# Shaping a minibinder for a Cytophagales response regulator

An exposed isoleucine juts from the start of a helix in our target, a two-component response regulator from Cytophagales. With a nearby tyrosine and valine, it forms a greasy patch bordered by charged side chains.

The target sequence: MKAKLKKILLVDDDPISNYVTEELIREKGICQNIITVTDGKQALNFLQQDRDETSTEAGCILILLDLNMPVMDGFEFMEELEARQLHERVKVAVLTSSDNHKDISQAQQFGFTAYLQKPLVVEEVSSLVDQCFTA

The starting design, a helical minibinder of 82 residues: NIEDEMEILRRMLRSGGDREEILRALYEFYREIRRLIRERRRRDDDDEEARELEEYLSELEEMVRQLRRILERRRRRRRRRQ

The two are predicted to dock like this:
């Protein structure tokens, strides 16, 4: 049985993009508990704190991850998730640009849950949530 | 035709229409302008066009901030009804 979606974590180094994406997700009614961070280290910190606070719910967080971040890129982030045994708590969808074939090829080697194109179409997020989570 | 698209966005914001549609349009164009600026900076040689694009980017950011205030007020009203 799929987990119920509890939180969406937006990981993008552009705070304006994070805010706009958050508001579109809220207006669409996909999720009301949305957290935004601007790099992978902040994302890891959030996930560790969340594990301590929500001890019983696995697979209830969707991460929308921009791969091209300056402090910790998305691939380093995925390695850290696995090393810290946080990967079972999350589902990760990668945000890619249509022009970035190298990122797409590399992302496929990591087995992400989904690949979404930029600019983000909120209907795609809604579809992904319906596919991966229970109501 | 950046200026044409900017005028469309300005009209959408003034009209008070579908705010989700306005946010989408702002976001899509904001990301496009950022992409163009990055491409020009990669080439290094044409700061004048990048500067013009940065002016549009600044206006788009202000439009997002204006719409943010509207949406935050609506979110407060919805929470109170719950």
């Amino acid at each position: 049985m799929k987990a119920k979606l509890k939180k969406i974590l937006l990981v993008d180094d552009d705070p304006i993009s994070n805010y706009v994406t958050e508001e579109l997700i809220r207006e669409k009614g996909i999720c009301q508990n949305i957290i935004t961070v601007t790099d992978g280290k902040q994302a890891l910190n959030f996930l560790q704190q969340d594990r301590d606070e929500t001890s019983t719910e696995a697979g209830c967080i969707l991460i929308l991850l921009d791969l091209n971040m300056p402090v910790m890129d998305g691939f380093e982030f995925m390695e850290e998730l696995e090393a810290r045994q946080l990967h079972e708590r999350v589902k990760v969808a990668v945000l890619t640009s249509s022009d970035n074939h190298k990122d797409i090829s590399q992302a496929q080697q990591f087995g992400f849950t989904a690949y979404l194109q930029k600019p983000l179409v909120v209907e795609e997020v809604s579809s992904l949530v319906d596919q991966c989570f229970t109501a | 035709n950046i200026e044409d698209e900017m005028e469309i966005l300005r009209r959408m914001l003034r009209s008070g229409g579908d705010r989700e549609e306005i946010l989408r349009a702002l976001y899509e164009f904001y990301r496009e302008i950022r992409r163009l600026i990055r491409e020009r900076r990669r080439r290094d040689d044409d700061d004048e066009e990048a500067r013009e694009l940065e002016e549009y980017l600044s206006e788009l950011e202000e439009m997002v901030r204006q719409l943010r205030r509207i949406l935050e007020r609506r979110r407060r009203r919805r929470r109170r009804r719950q």

Every structure and binding verdict here comes from computation rather than experiment.

The target's patch is Ile16, Tyr19 and Val20, flanked by acidic Asp14 and Glu23, with a loop carrying Lys118, Pro119 and Leu120 alongside. The binder lays its second and third helices across this surface. Each variant mutates the best binder so far, called the reference.

## 1. L23R/Y27E/R75E

Binder Leu23 rests on target Val20 and Glu23, binder Tyr27 on target Ser17, Val20 and Pro119, and binder Arg75 forms a salt bridge with target Glu23. Is L23R/Y27E/R75E predicted to bind more strongly, more weakly or the same?

More weakly. No reliable pose emerges. Putting charges against a hydrophobic surface and reversing a salt-bridging charge could both hurt, but their effects can't be separated.

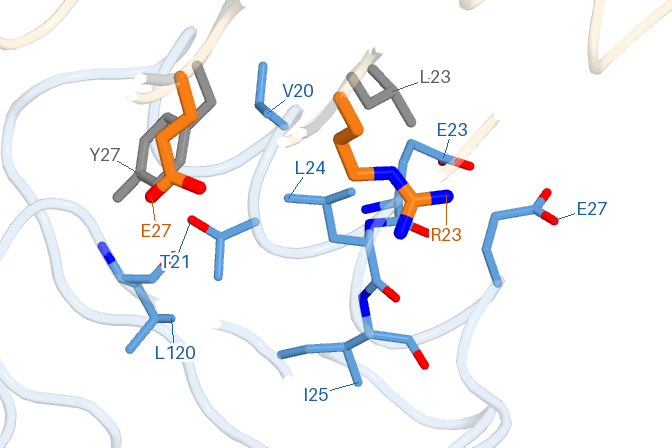
Y27E and L23R overlaid on the earlier pose near target Val20, Glu23 and Leu24, with old side chains gray, new ones orange and target residues blue. Each close-up shows one of several predicted models, with close polar atoms joined by dashes; only those that persist from model to model count as bonds in the text.

## 2. Y27F

What is Y27F likely to do, given that it only removes the hydroxyl from the ring lying against target Ser17, Val20 and Pro119?

Likely nothing: predicted binding is level, and the reference stays. Phenylalanine loses target Pro119 but keeps Ser17 and Val20, suggesting that the hydroxyl adds little.

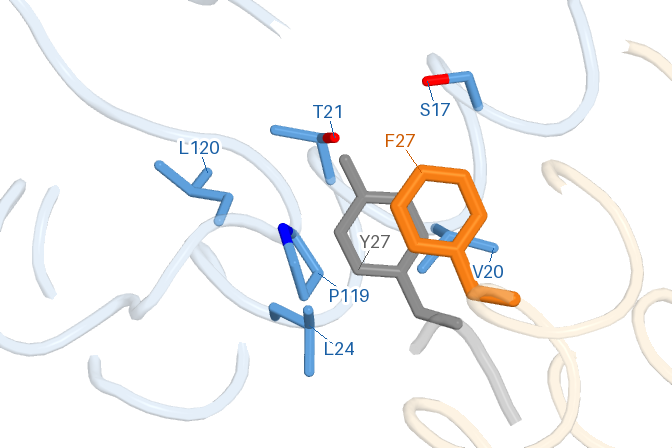
Y27F beside target Ser17, Val20 and Pro119.

## 3. L23P

Binder Leu23 reaches target Val20 and Glu23 from within helix 2. Would L23P bind better or worse than the reference?

Worse, by prediction. The complex has no dependable pose, perhaps because proline both removes leucine's reach and strains the helix.

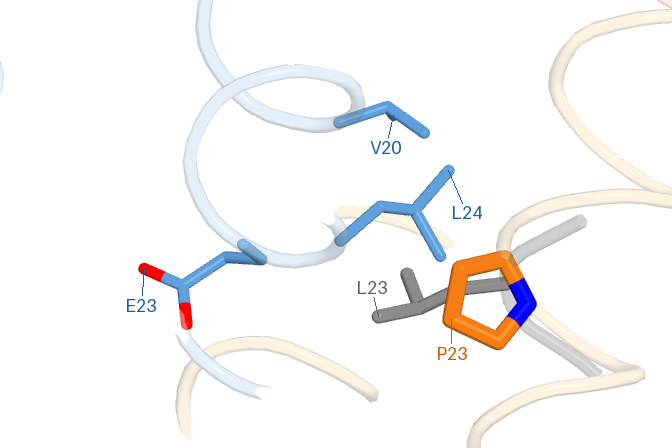
L23P overlaid on the earlier pose, near target Val20, Glu23 and Leu24.

## 4. R24T

Binder Arg24 leans on target Leu24, close to the like charge of target Lys28. If we introduce R24T, does predicted binding go down?

No, it holds steady, and the mutation is not kept. Threonine only grazes target Leu24, so lost packing may offset the relief from repulsion.

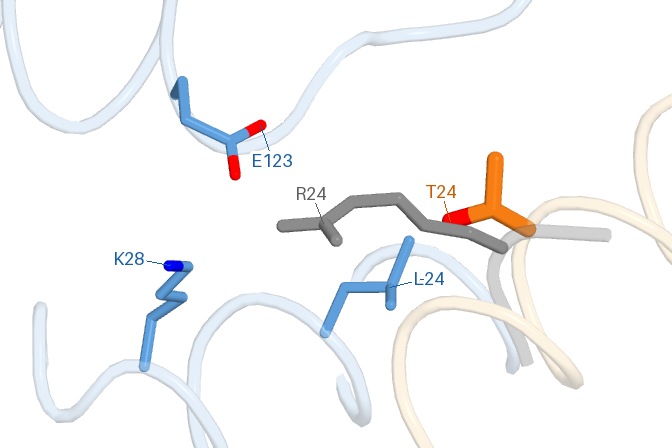
R24T with target Leu24, Lys28 and Glu123.

## 5. Y30M/L71M

Binder Tyr30 hydrogen-bonds to target Asp14 and covers Ile16, while binder Leu71 meets target Glu23. Does Y30M/L71M belong under stronger, weaker or unchanged?

Weaker, as modelled, and the binder's placement becomes uncertain. Methionine cannot donate tyrosine's hydrogen bond, a plausible cost, though L71M may contribute too.

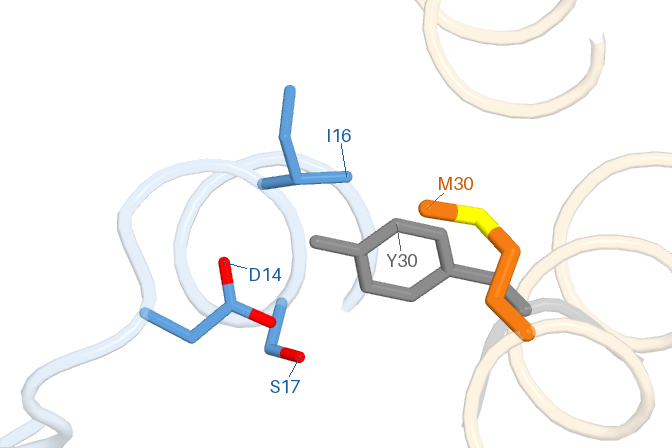
Y30M overlaid on the earlier pose, near target Asp14, Ile16 and Ser17.

## 6. R68P

Binder Arg68, in helix 3, lies against target Tyr19. What is R68P expected to do to binding?

It is predicted to enhance it, and this variant becomes the reference. Proline just brushes target Tyr19 and Glu23, and binder Arg31 loses a like-charge encounter with target Lys118. That relief may help, but the local contacts don't explain the gain.

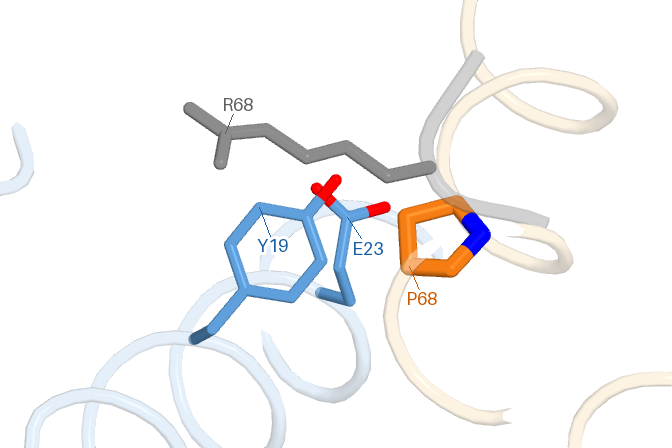
R68P beside target Tyr19 and Glu23.

## 7. R31E/V64F

Binder Arg31 now hydrogen-bonds to the backbone of target Lys118, and binder Val64 scarcely reaches target Ile16, Tyr19 and Val20. Would R31E/V64F bind better or worse?

Far better, by prediction, and both mutations carry forward. Binder Phe64 settles onto the patch that valine only skimmed, and binder Tyr27 gains contact with target Lys118. Binder Glu31 sits near the like charge of target Asp14, so the larger hydrophobic ring is the easier explanation, although neither mutation is tested alone.

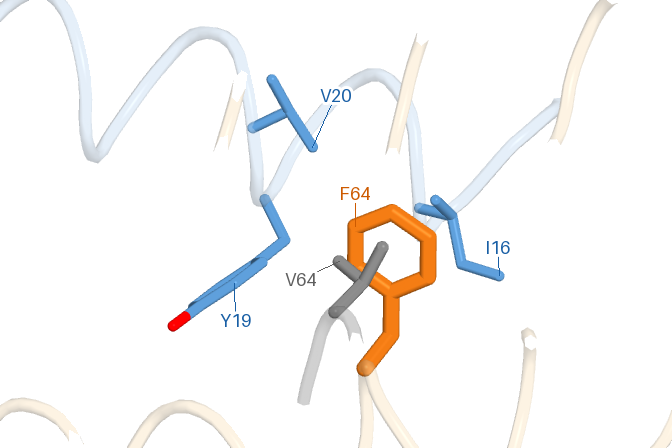
V64F against target Ile16, Tyr19 and Val20.

## 8. E39R/R78E

Neither Glu39 nor Arg78 of the binder has a lasting target contact. Does reversing their charges with E39R/R78E lower predicted binding?

No, it stays about level, so the reference stands. Neither new side chain engages the target. Binder Arg19 trades its salt bridge with target Glu23 for packing against target Glu27.

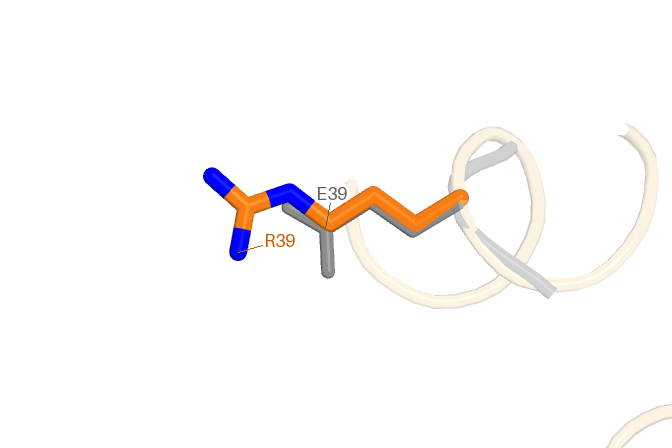
E39R, with no target residue near enough to draw.

## 9. L23M/E61S

Binder Leu23 now contacts target Leu24, and binder Glu61 rests on target Ile16. Is L23M/E61S stronger, weaker or no different?

Much weaker, as computed. Methionine contacts target Val20 instead, serine hardly reaches Ile16, and the pose shifts, taking binder Tyr27 off Ile16 too. Poorer coverage of that isoleucine may be the cost.

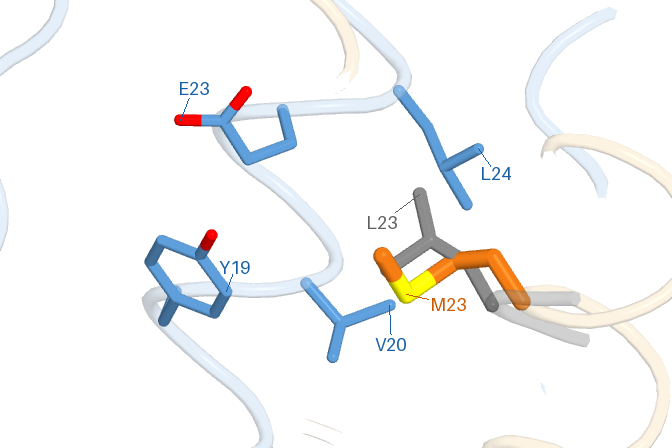
L23M among target Tyr19, Val20, Glu23 and Leu24.

## 10. L23I/P68L

With binder Leu23 on target Leu24 and binder Pro68 on target Tyr19, what is L23I/P68L likely to do?

Likely diminish predicted binding sharply. The new leucine still meets target Tyr19, but the isoleucine only skims target Val20, Glu23 and Leu24, and binder Phe64 loses Tyr19. Branching near the backbone may fit position 23 poorly, though P68L could share the blame.

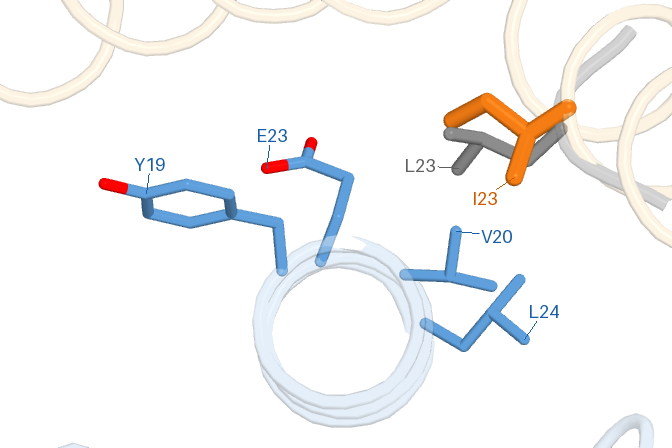
L23I near target Val20, Glu23 and Leu24.

## 11. F64N/L67M/L71A

Binder Phe64 covers the hydrophobic patch, while binder Leu67 and Leu71 lightly touch target Tyr19. Would F64N/L67M/L71A do better or worse than the reference?

Far worse in the prediction, with no trustworthy pose. A small polar asparagine is probably a poor substitute for the ring, though the other mutations may matter.

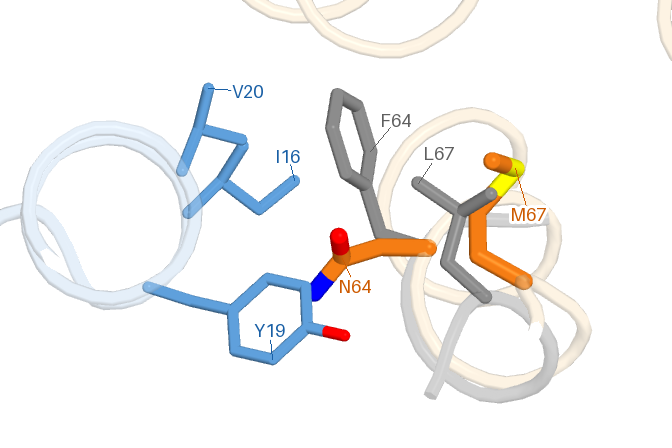
F64N and L67M with target Ile16, Tyr19 and Val20.

## 12. E61P

Binder Glu61 lies against target Ile16 from helix 3. Does E61P bring predicted binding down?

Yes, it drops. Proline makes only glancing contact with Ile16, and binder Tyr27 loses its hold on that residue. Reduced packing or a disturbed helix could be responsible.

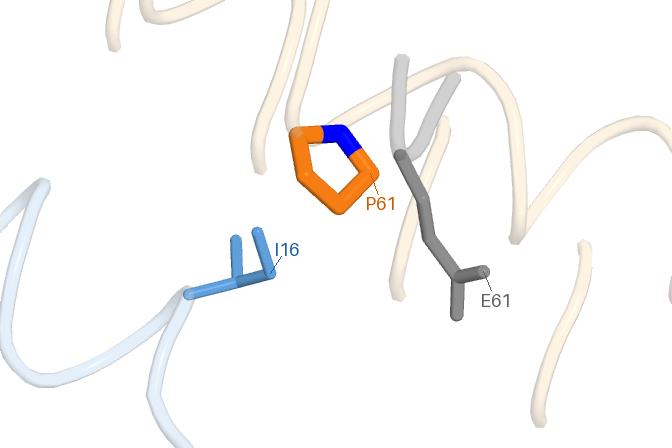
E61P beside target Ile16.

## 13. Y27I/L67W

Binder Tyr27 spans target Ile16, Ser17, Val20, Lys118 and Pro119, while binder Leu67 grazes target Tyr19. Where does Y27I/L67W fall: stronger, weaker or unchanged?

It is predicted to be much weaker. Isoleucine retains only target Val20. Tryptophan presses against target Tyr19 while binder Phe64 loses that contact, so the bulky rings may be competing for space. Either mutation could drive the decline.

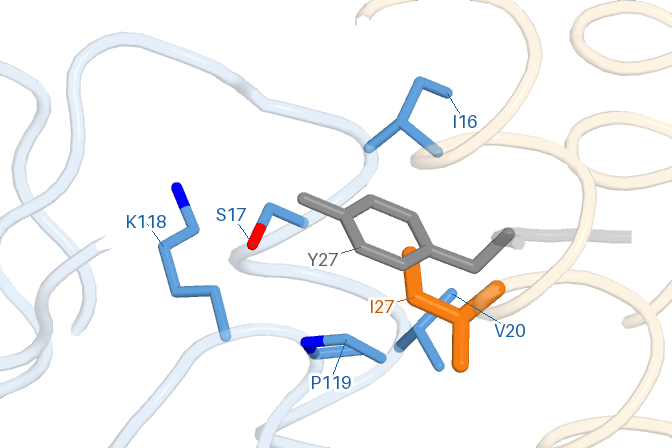
Y27I with target Ile16, Ser17, Val20, Lys118 and Pro119.

## 14. E39R

Binder Glu39, on helix 2, has no regular partner on the target. What is E39R alone likely to do?

Likely nothing: computed binding is about the same, and the reference stays. Arginine finds no partner either, which probably explains the indifference.

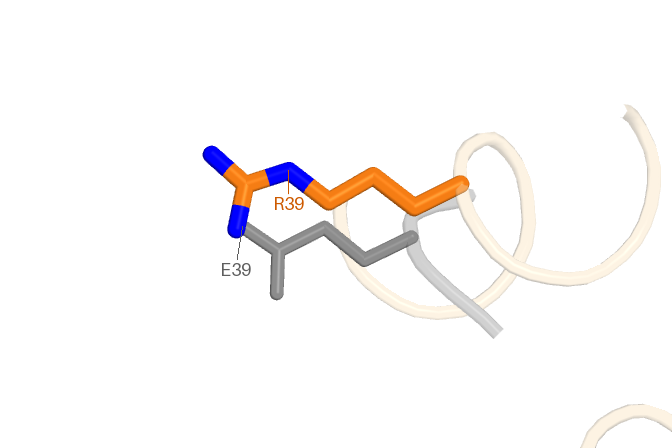
E39R, with no target residue within drawing range.

## 15. R19N/R24W

Binder Arg19 forms salt bridges with target Glu23 and Glu27, and binder Arg24 hydrogen-bonds to the backbone of target Leu120. Would R19N/R24W bind better or worse?

Far worse, as modelled. Those polar links disappear. Tryptophan lies on target Pro119, Leu120 and Val121, but binder Tyr27 loses target Ile16 and Lys118, and binder Phe64 loses target Tyr19. Bulk at the edge may unsettle the central packing.

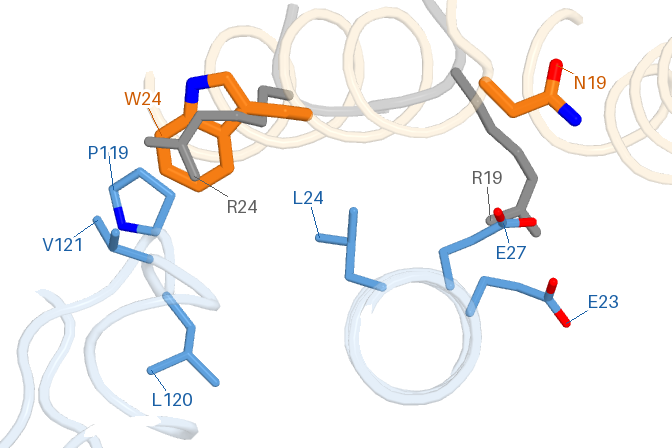
R24W and R19N near target Glu23, Glu27, Pro119 and Leu120.

## 16. F64Y

Binder Phe64 sits on target Ile16, Tyr19 and Val20. If F64Y adds just a hydroxyl, does predicted binding fall?

Yes, steeply. Tyrosine keeps the same partners, although binder Tyr27 slips off target Ile16. The contacts hardly explain so large a drop, but one possibility is the cost of burying a polar group against a greasy surface.

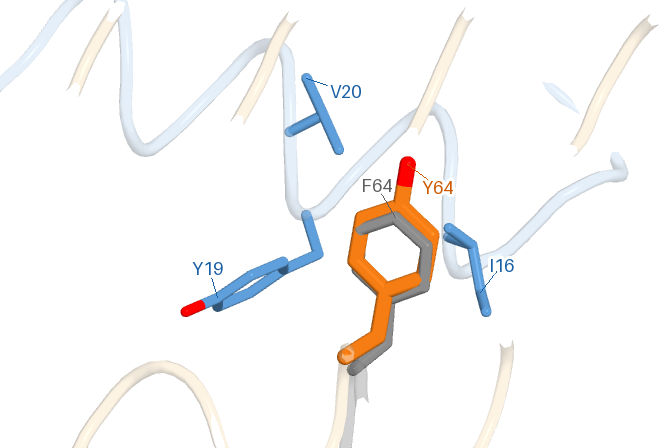
F64Y against target Ile16, Tyr19 and Val20.

## 17. R19V/Y27D/E39R

Binder Arg19 pairs with target Glu23 and Glu27, binder Tyr27 bridges the patch and the neighboring loop, and binder Glu39 is unengaged. Is R19V/Y27D/E39R stronger, weaker or the same?

Stronger, by prediction, and it becomes the reference. Valine rests against target Glu27, while aspartate touches target Val20 and hydrogen-bonds to the backbone of Leu120. Binder Arg24 leaves that backbone for a salt bridge with target Glu123, and binder Glu31 gains a hydrogen bond to target Ser17.

This rearranged polar network may outweigh the lost ring. E39R was neutral alone and still makes no lasting contact, which points toward the other two mutations without separating them.

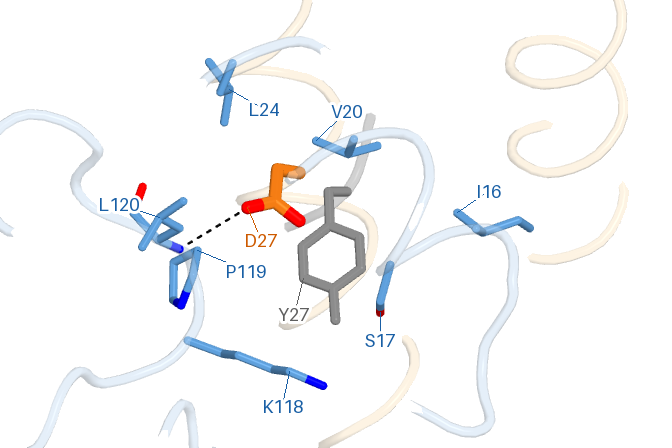
Y27D near target Ser17, Val20, Pro119 and Leu120.

## 18. L26F

Binder Leu26, in helix 2, makes no consistent contact with the target. What is L26F likely to do?

Likely enhance binding, according to the prediction, so it is kept. Phenylalanine reaches target Ile16 and Val20, apparently filling space that leucine could not. Binder Phe64 exchanges target Val20 for Tyr19, binder Leu23 picks up Val20, and binder Arg38 gains a hydrogen bond to target Ser97.

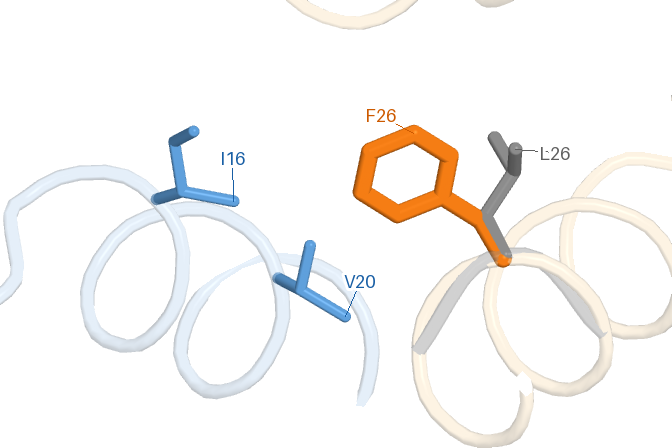
L26F beside target Ile16 and Val20.

## What this target wants

The best design is variant 18, which carries R19V/L26F/Y27D/R31E/E39R/V64F/R68P. Its interface is modelled with confidence, and it is predicted to bind far better than the start.

Its sequence: NIEDEMEILRRMLRSGGDVEEILRAFDEFYEEIRRLIRRRRRRDDDDEEARELEEYLSELEEMFRQLPRILERRRRRRRRRQ

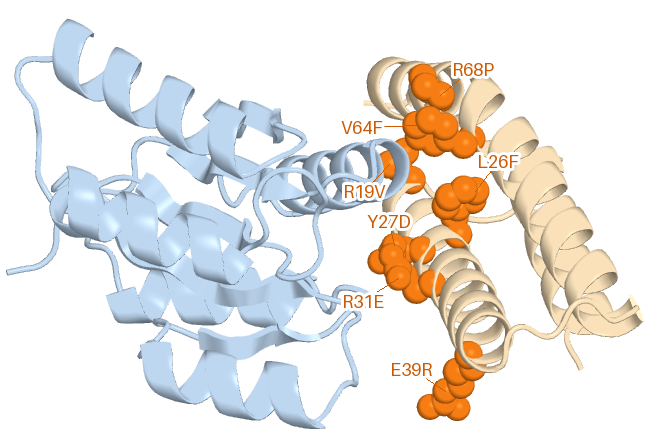
The final complex, with the target pale blue, the binder pale orange and side chains that differ from the start as orange spheres.

The predictions favor nonpolar rings over the target's Ile16, Tyr19 and Val20, supplied by phenylalanines at binder positions 26 and 64. Beside them, they favor leucine at 23, where every replacement belonged to a losing variant, and proline over arginine at 68.

Around that core, the favored design uses polar partners. Binder Tyr30 and Arg34 hold target Asp14, binder Asp27 bonds to the backbone of target Leu120, and binder Glu31 bonds to target Ser17. Arginines meet the acidic rim, with binder Arg24 on target Glu123 and binder Arg75 on target Glu23 and Glu27. Binder Arg39 and Arg78 also end up in salt bridges, though earlier charge reversals there made little difference.

The predictions argue against a hydroxyl on the ring at binder position 64 and against proline at 23 or 61. Less certainly, because these came with other mutations, they disfavor asparagine at 64, methionine at 30 and tryptophan at 24 or 67.